# Designing a nanobody against a putative quinol monooxygenase

The target is a putative quinol monooxygenase from Fundidesulfovibrio.

Target sequence: MPQVTVVATLVAKKGCDQELEKLLRGLVGHSRKDEGCVQYDLHRGIEEPRAYVFYEIWESMELLQKHSKTPHLEALQRDGAALIESRDIKVLEKIA

Starting nanobody, numbered sequentially along the chain: EVQLVESGGGLVQAGGSLRLSCVASGITFDDYLMAWYRQPPGNERDWVATILGKLKNYADSVKGRFTVSRDNAKNTLYLQMNSLEPEDTATYYCWDWFDDIWGQGTLVTVSS

Predicted starting complex, target first:
């Protein structure tokens, strides 16, 4: 099964960036333990400091989907939504 | 070593109230996400309530009846359960999202 790359951008609501960052830092630790996680890195925007970007590599689409159903991901999506202004998620195939 | 210990479960009649406690050791509470889940007999573990800083979120089935809170000085998470129904019968677990640690559970039985 081919590996998949994920680039996920989350922009914190004004005044919520510190609280969102705490949550996202914890998510890195949990996600790296999920089956099929090859890489899971968090970045903060230099010019847009309320923007946070995950760069992820998963062994397969199926394992990425399993990750999305874990309690820690479900809690982020359910409970973290109040901190998030916008999301953009790209699921990608590496071609070079 | 981080541990979570739930208490406060028991047998209660429908319409009654219970307060569950979850005491943490080996960590310091600090606005981290914590949650209550429950596992009805013979069923999967279901989300009940979450606390994240000042934010509180509840499953639809418990809204208006259950209240989650915490006392960071005591490292304790609470679940106040009012107007209990037989469908609330379950083993209740607390969960620390940051450390990914579950308690051993406390059984709540609600009789008709």
């Amino acid at each position: 099964m081919p590996q998949v790359t994920v680039v996920a951008t989350l922009v914190a609501k004004k005044g919520c960036d510190q609280e969102l960052e705490k949550l996202l830092r914890g998510l890195v630790g949990h996600s790296r333990k999920d089956e099929g996680c090859v890489q899971y890195d968090l970045h903060r925007g230099i010019e847009e400091p309320r923007a946070y970007v995950f760069y992820e590599i998963w062994e397969s689409m199926e394992l990425l989907q399993k990750h999305s159903k874990t309690p820690h991901l479900e809690a982020l999506q359910r409970d973290g939504a109040a901190l998030i202004e916008s999301r953009d998620i790209k699921v990608l195939e590496k071609i070079a | 070593e981080v541990q979570l210990v739930e208490s406060g479960g028991g047998l209660v009649q429908a319409g009654g109230s219970l307060r569950l406690s979850c005491v943490a050791s080996g960590i310091t509470f600090d606005d981290y996400l914590m949650a209550w889940y429950r596992q009805p007999p013979g069923n999967e573990r279901d989300w009940v309530a979450t606390i994240l800083g000042k934010l509180k979120n509840y499953a639809d089935s418990v809204k208006g009846r259950f209240t989650v809170s915490r006392d960071n000085a005591k490292n304790t998470l609470y679940l106040q359960m009012n107007s209990l129904e037989p469908e609330d019968t379950a083993t209740y677990y607390c969960w620390d999202w940051f450390d990914d640690i579950w308690g051993q559970g406390t059984l709540v039985t609600v009789s008709s």

All structures and binding effects here are computed, and only experiments could confirm them.

## 1. Tryptophan 97 to lysine

Binder Trp97, in CDR3, lies against target Leu23, Gly26, Leu27, His30 and His72. Its backbone hydrogen-bonds to His30, and its side chain to the backbone of His72. Mutation to lysine is predicted to impair binding severely. No reliable pose emerges, probably because a flexible, charged chain cannot cover this helical surface as an aromatic ring does.

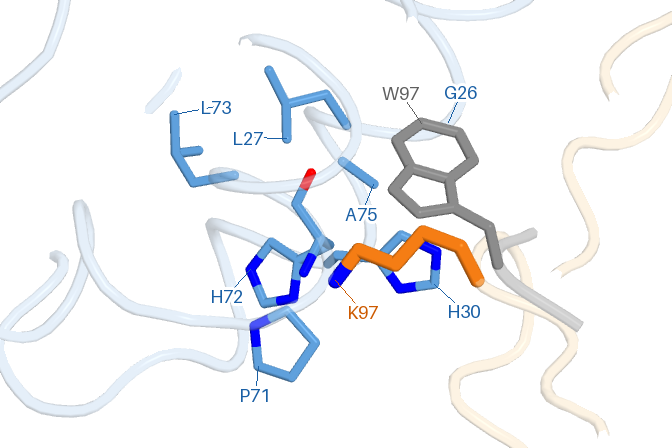
Tryptophan 97 (gray) to lysine (orange), overlaid on the earlier pose, with target residues including Leu27, His30 and His72 in blue. Only one of the repeated predictions is pictured each time, with dashes for its possible hydrogen bonds; the description keeps to bonds found in a majority of the models.

## 2. Aspartate 30 to threonine

In the binder's CDR1, Asp30 only grazes target Lys22. Threonine here is predicted to impair binding, and the variant's placement is uncertain. Losing a charge attraction to the lysine may contribute, though so faint a contact explains little.

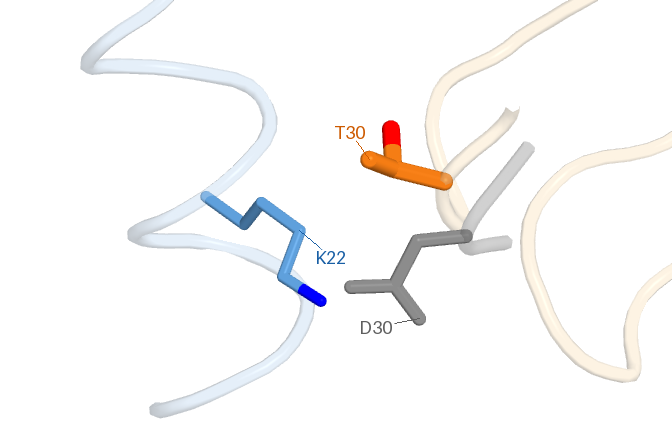
Aspartate 30 to threonine, beside target Lys22.

## 3. Leucine 33 to isoleucine

Binder Leu33, also in CDR1, rests against target Leu23. Its isomer isoleucine is predicted to impair binding. The complex cannot be modelled with confidence, but since both residues are hydrophobic, shape is the likely issue: isoleucine branches closer to the backbone.

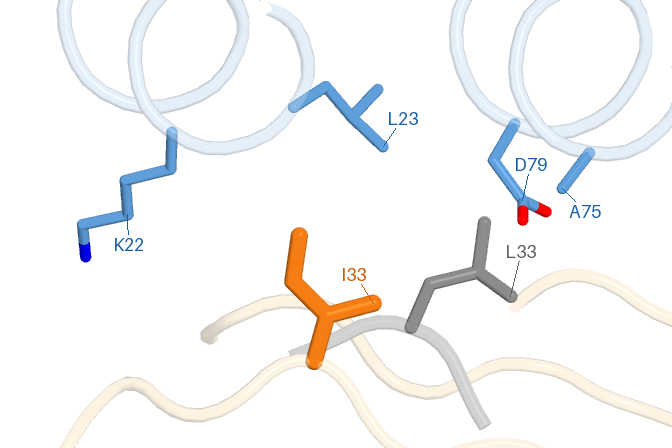
Leucine 33 to isoleucine, with target Lys22, Leu23, Ala75 and Asp79.

## 4. Asparagine 57 to arginine

From the binder's CDR2, Asn57 hydrogen-bonds to target Asp79. The arginine mutation is predicted to impair binding greatly, leaving no dependable pose. Although its charge complements aspartate, arginine may be too long for a spacing that suits a short amide.

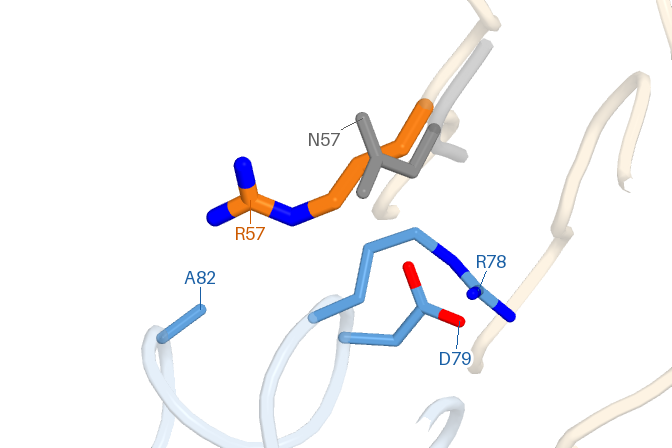
Asparagine 57 to arginine, near target Arg78, Asp79 and Ala82.

## 5. Leucine 52 to histidine

Binder Leu52, in CDR2, brushes target Glu19, Leu23, Asp79 and Leu83. With histidine, the prediction is sharply impaired binding and no settled pose. Such light contacts hardly account for this; perhaps leucine's hydrophobic bulk supports the loop or shelters the interface edge.

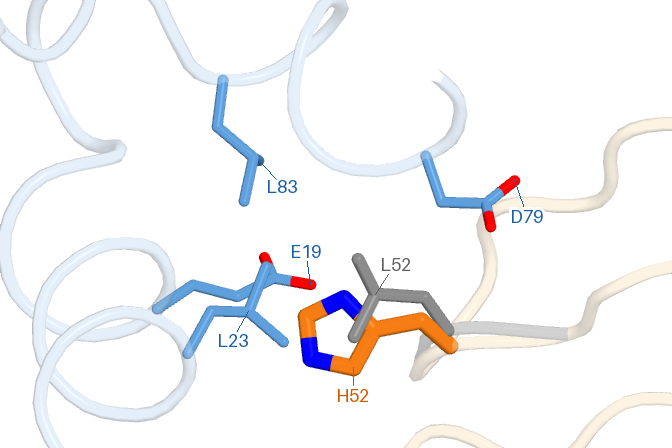
Leucine 52 to histidine, among target Glu19, Leu23, Asp79 and Leu83.

## 6. Threonine 50 to tyrosine

Thr50 of the binder's CDR2 sits against target Asp79 and hydrogen-bonds to it. Introducing tyrosine is predicted to impair binding strongly. Its contacts cannot be assigned, but the ring would plausibly crowd the site and carry the hydroxyl beyond its partner.

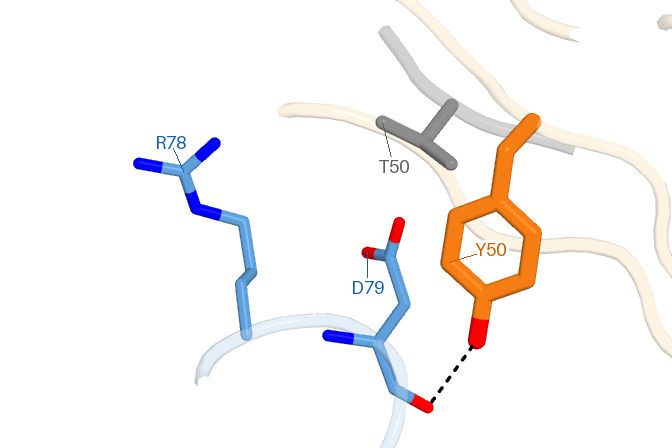
Threonine 50 to tyrosine, opposite target Arg78 and Asp79.

## 7. Leucine 33 to arginine

This variant replaces the binder leucine that meets target Leu23 with arginine. A large impairment of binding is predicted, with no trustworthy pose. Burying a long, charged side chain at a closely fitted hydrophobic contact is probably costly.

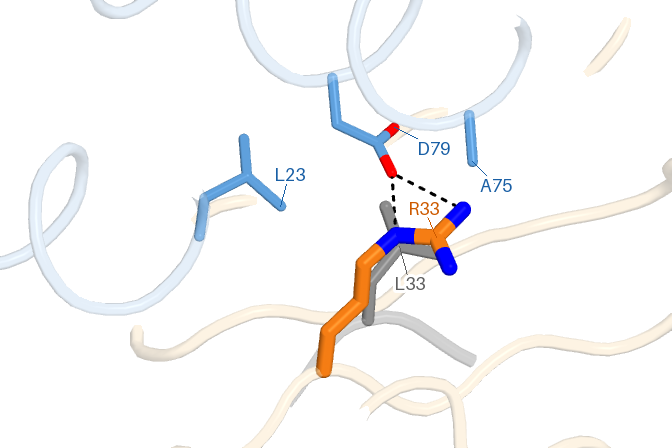
Leucine 33 to arginine, with target Leu23, Ala75 and Asp79.

## 8. Threonine 50 to valine

Valine keeps the shape of binder Thr50 but puts a methyl in place of the hydroxyl that bonds to target Asp79. The exchange is predicted to impair binding heavily. No clear pose results, and because size hardly changes, the hydroxyl itself appears to matter.

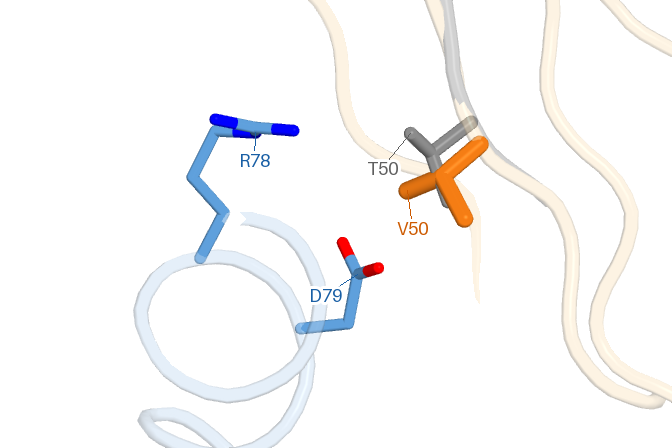
Threonine 50 to valine, beside target Arg78 and Asp79.

## 9. Aspartate 100 to tyrosine

Binder Asp100, in CDR3, makes only marginal contact with target His30. Tyrosine is predicted to improve binding greatly, and this variant replaces the starting design as the baseline.

The new ring lies against target His30 and His72 and hydrogen-bonds to His72, which probably explains the gain. Elsewhere, binder Asn57 adds a hydrogen bond to the backbone of target Arg78, and binder Trp97 reaches target Ala75. Binder Trp95 loses contact with target His72, and binder Phe98 loses its backbone bond to target His30.

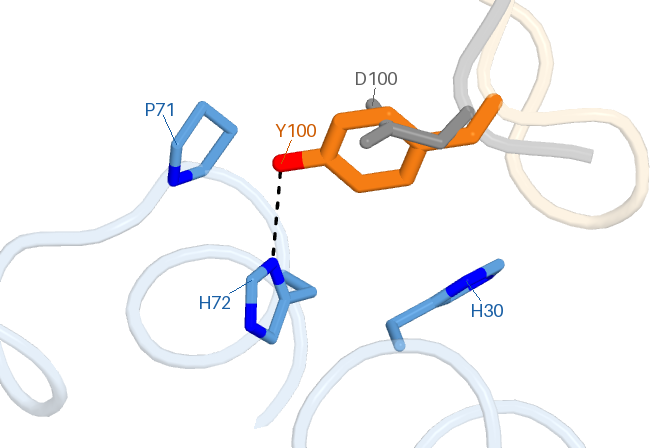
Aspartate 100 to tyrosine, with target His30, Pro71 and His72.

## 10. Tryptophan 97 to glutamine

In the new baseline, binder Trp97 covers target Leu23, Gly26, Leu27, His30, His72 and Ala75. Glutamine is predicted to impair binding severely and yields no convincing complex. Its amide can form hydrogen bonds but presumably cannot replace a ring's broad face.

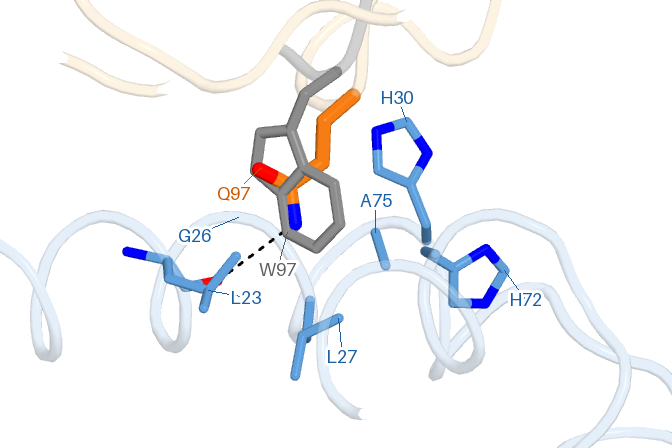
Tryptophan 97 to glutamine, amid target Leu23, Leu27, His30 and His72.

## 11. Tyrosine 100 to leucine

Binder Tyr100 touches target His30 and His72, hydrogen-bonding to the latter. Changing it to leucine is predicted to impair binding. Leucine still meets both histidines but lacks the hydrogen bond, suggesting that hydrophobic contact alone falls short of a ring with a hydroxyl. Binder Trp95 regains target His72, while binder Asn57 loses its bond to target Arg78.

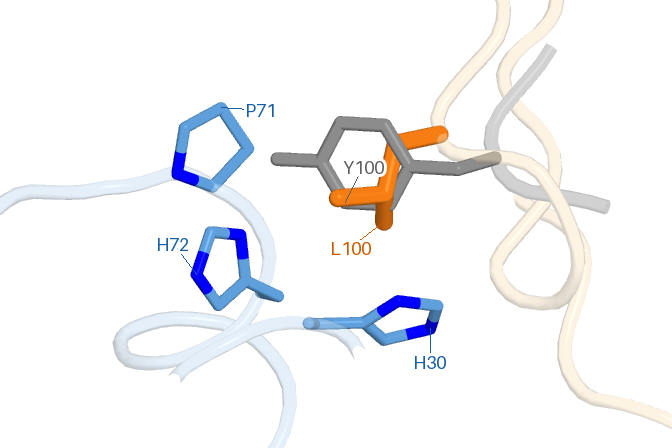
Tyrosine 100 to leucine, near target His30, Pro71 and His72.

## 12. Leucine 52 to glycine

Binder Leu52 now skims target Asp79 and Leu83, and glycine removes its side chain altogether. Binding is predicted to be greatly impaired, and the pose becomes uncertain. Here too, lost hydrophobic support is a possible cause, perhaps compounded by a more flexible CDR2.

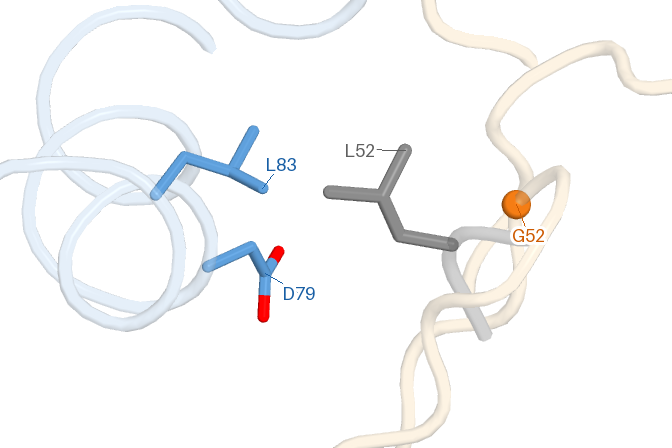
Leucine 52 to glycine, with target Asp79 and Leu83.

## 13. Phenylalanine 29 to aspartate

Phe29, in the binder's CDR1, has no consistent contact with the target. Aspartate is predicted to improve binding, so it joins Tyr100 in the baseline.

Asp29 makes no lasting contact either. Binder Leu52 now settles against target Leu83, while binder Asn57 loses its bond to the backbone of target Arg78. The benefit may be indirect, through loop shape or charge, but the contacts do not establish a cause.

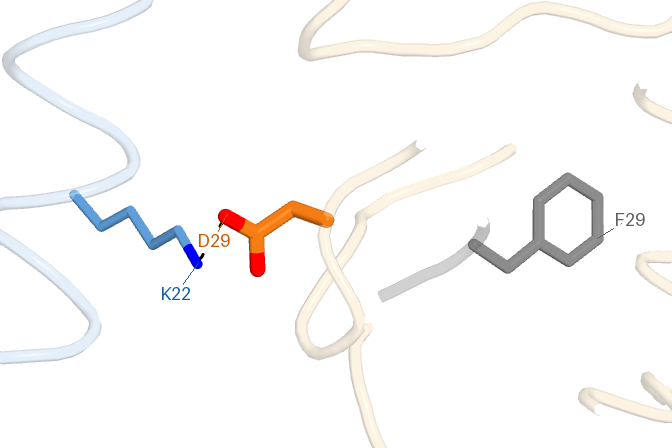
Phenylalanine 29 to aspartate, with the old binder overlaid on the new pose and target Lys22 shown.

## 14. Threonine 50 to histidine

Histidine replaces binder Thr50, a hydrogen-bond partner of target Asp79. This mutation is predicted to impair binding markedly, with no reliable placement on the target. Taken with tyrosine and valine, it suggests that the position needs both small size and a hydrogen-bond donor.

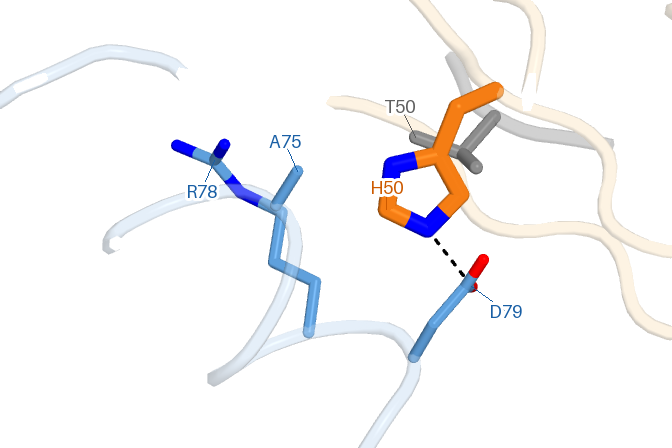
Threonine 50 to histidine, near target Ala75, Arg78 and Asp79.

## 15. Aspartate 31 to glutamine

Binder Asp31, in CDR1, lightly touches target Lys22. Glutamine is predicted to leave binding about the same and is not carried forward. It has no persistent target contact, so the position seems peripheral. Binder Tyr32 gains a hydrogen bond to target Glu19 while binder Leu52 loses its packing against target Leu83, changes that may offset each other.

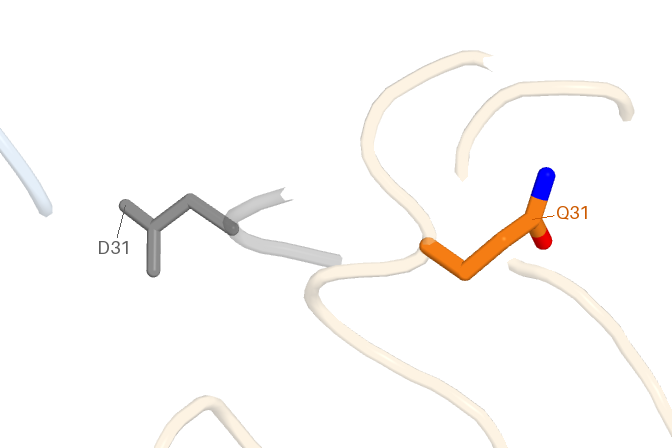
Aspartate 31 to glutamine, with the old binder overlaid on the new pose and no target residue near enough to draw.

## 16. Tyrosine 100 to aspartate

This variant restores the original aspartate where binder Tyr100 engages target His30 and His72. The reversal is predicted to impair binding.

Asp100 still touches target His72, but without the hydrogen bond or the His30 contact, and binder Leu52 loosens from target Leu83. The backbones of binder Trp97 and Phe98 gain bonds to target His72 and His30, respectively, apparently too little to make up for the ring and hydroxyl.

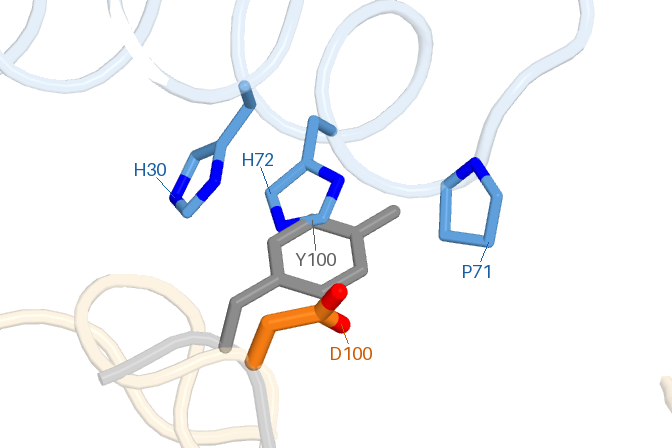
Tyrosine 100 to aspartate, beside target His30, Pro71 and His72.

## 17. Tryptophan 97 to tyrosine

Binder Trp97 currently contacts target Leu23, Leu27, His30, His72 and Ala75, with its backbone bonded to His30. Tyrosine is predicted to improve binding and enters the baseline.

Tyr97 lies against target Leu23, Gly26, His30 and His72, keeps the bond to His30, and hydrogen-bonds to the backbone of Leu23 and Leu27. Unlike lysine or glutamine, it preserves an aromatic face, and its hydroxyl probably adds an anchor to the target helix.

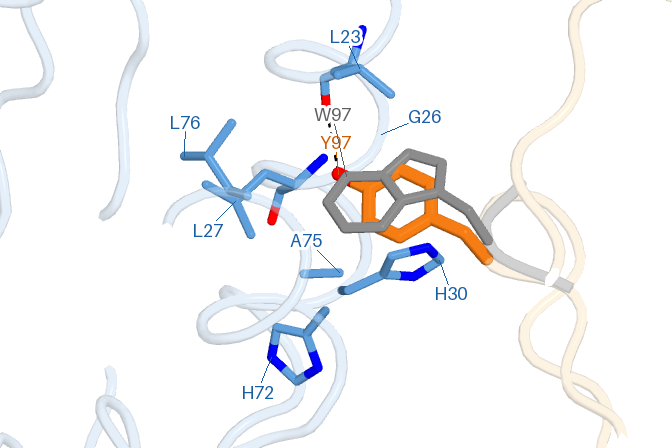
Tryptophan 97 to tyrosine, among target Leu23, Gly26, Leu27, His30 and His72.

## What this target wants from a binder

The best design combines phenylalanine 29 to aspartate, tryptophan 97 to tyrosine and aspartate 100 to tyrosine. It is predicted to bind far better than the starting nanobody, with a confidently modelled interface.

Final sequence: EVQLVESGGGLVQAGGSLRLSCVASGITDDDYLMAWYRQPPGNERDWVATILGKLKNYADSVKGRFTVSRDNAKNTLYLQMNSLEPEDTATYYCWDYFDYIWGQGTLVTVSS

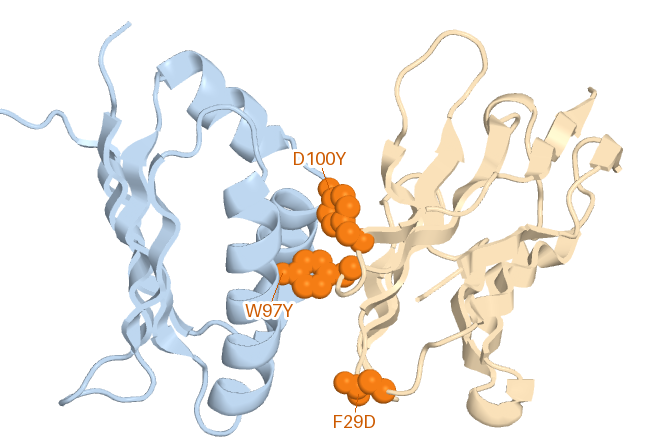
The final complex, with the target pale blue, the binder pale orange and the mutated side chains as orange spheres.

The predictions favor an aromatic CDR3 against the target's helices, especially around target His30 and His72. Tyrosine is the best residue tried at binder positions 97 and 100, where it supplies both packing and hydrogen bonds. Other binder aromatics line the interface but remain untested: Trp95 meets target Pro71, His72 and Ala75; Phe98 meets target Lys22 and Leu23; and framework Trp47 and Trp102 meet target Arg78 and Pro71, respectively.

Opposite target Asp79, the predictions favor short hydrogen-bond donors, binder Thr50 and Asn57. They also prefer leucine at binder positions 33 and 52 and, for less clear reasons, aspartate at 29 and 30.

They argue against losing the ring at binder position 97 or 100, enlarging Thr50 or removing its hydroxyl, placing arginine at 33 or 57, and giving up hydrophobic bulk at 52. Even a conservative swap or a complementary charge can impair predicted binding here, so reach and shape deserve as much attention as chemical class.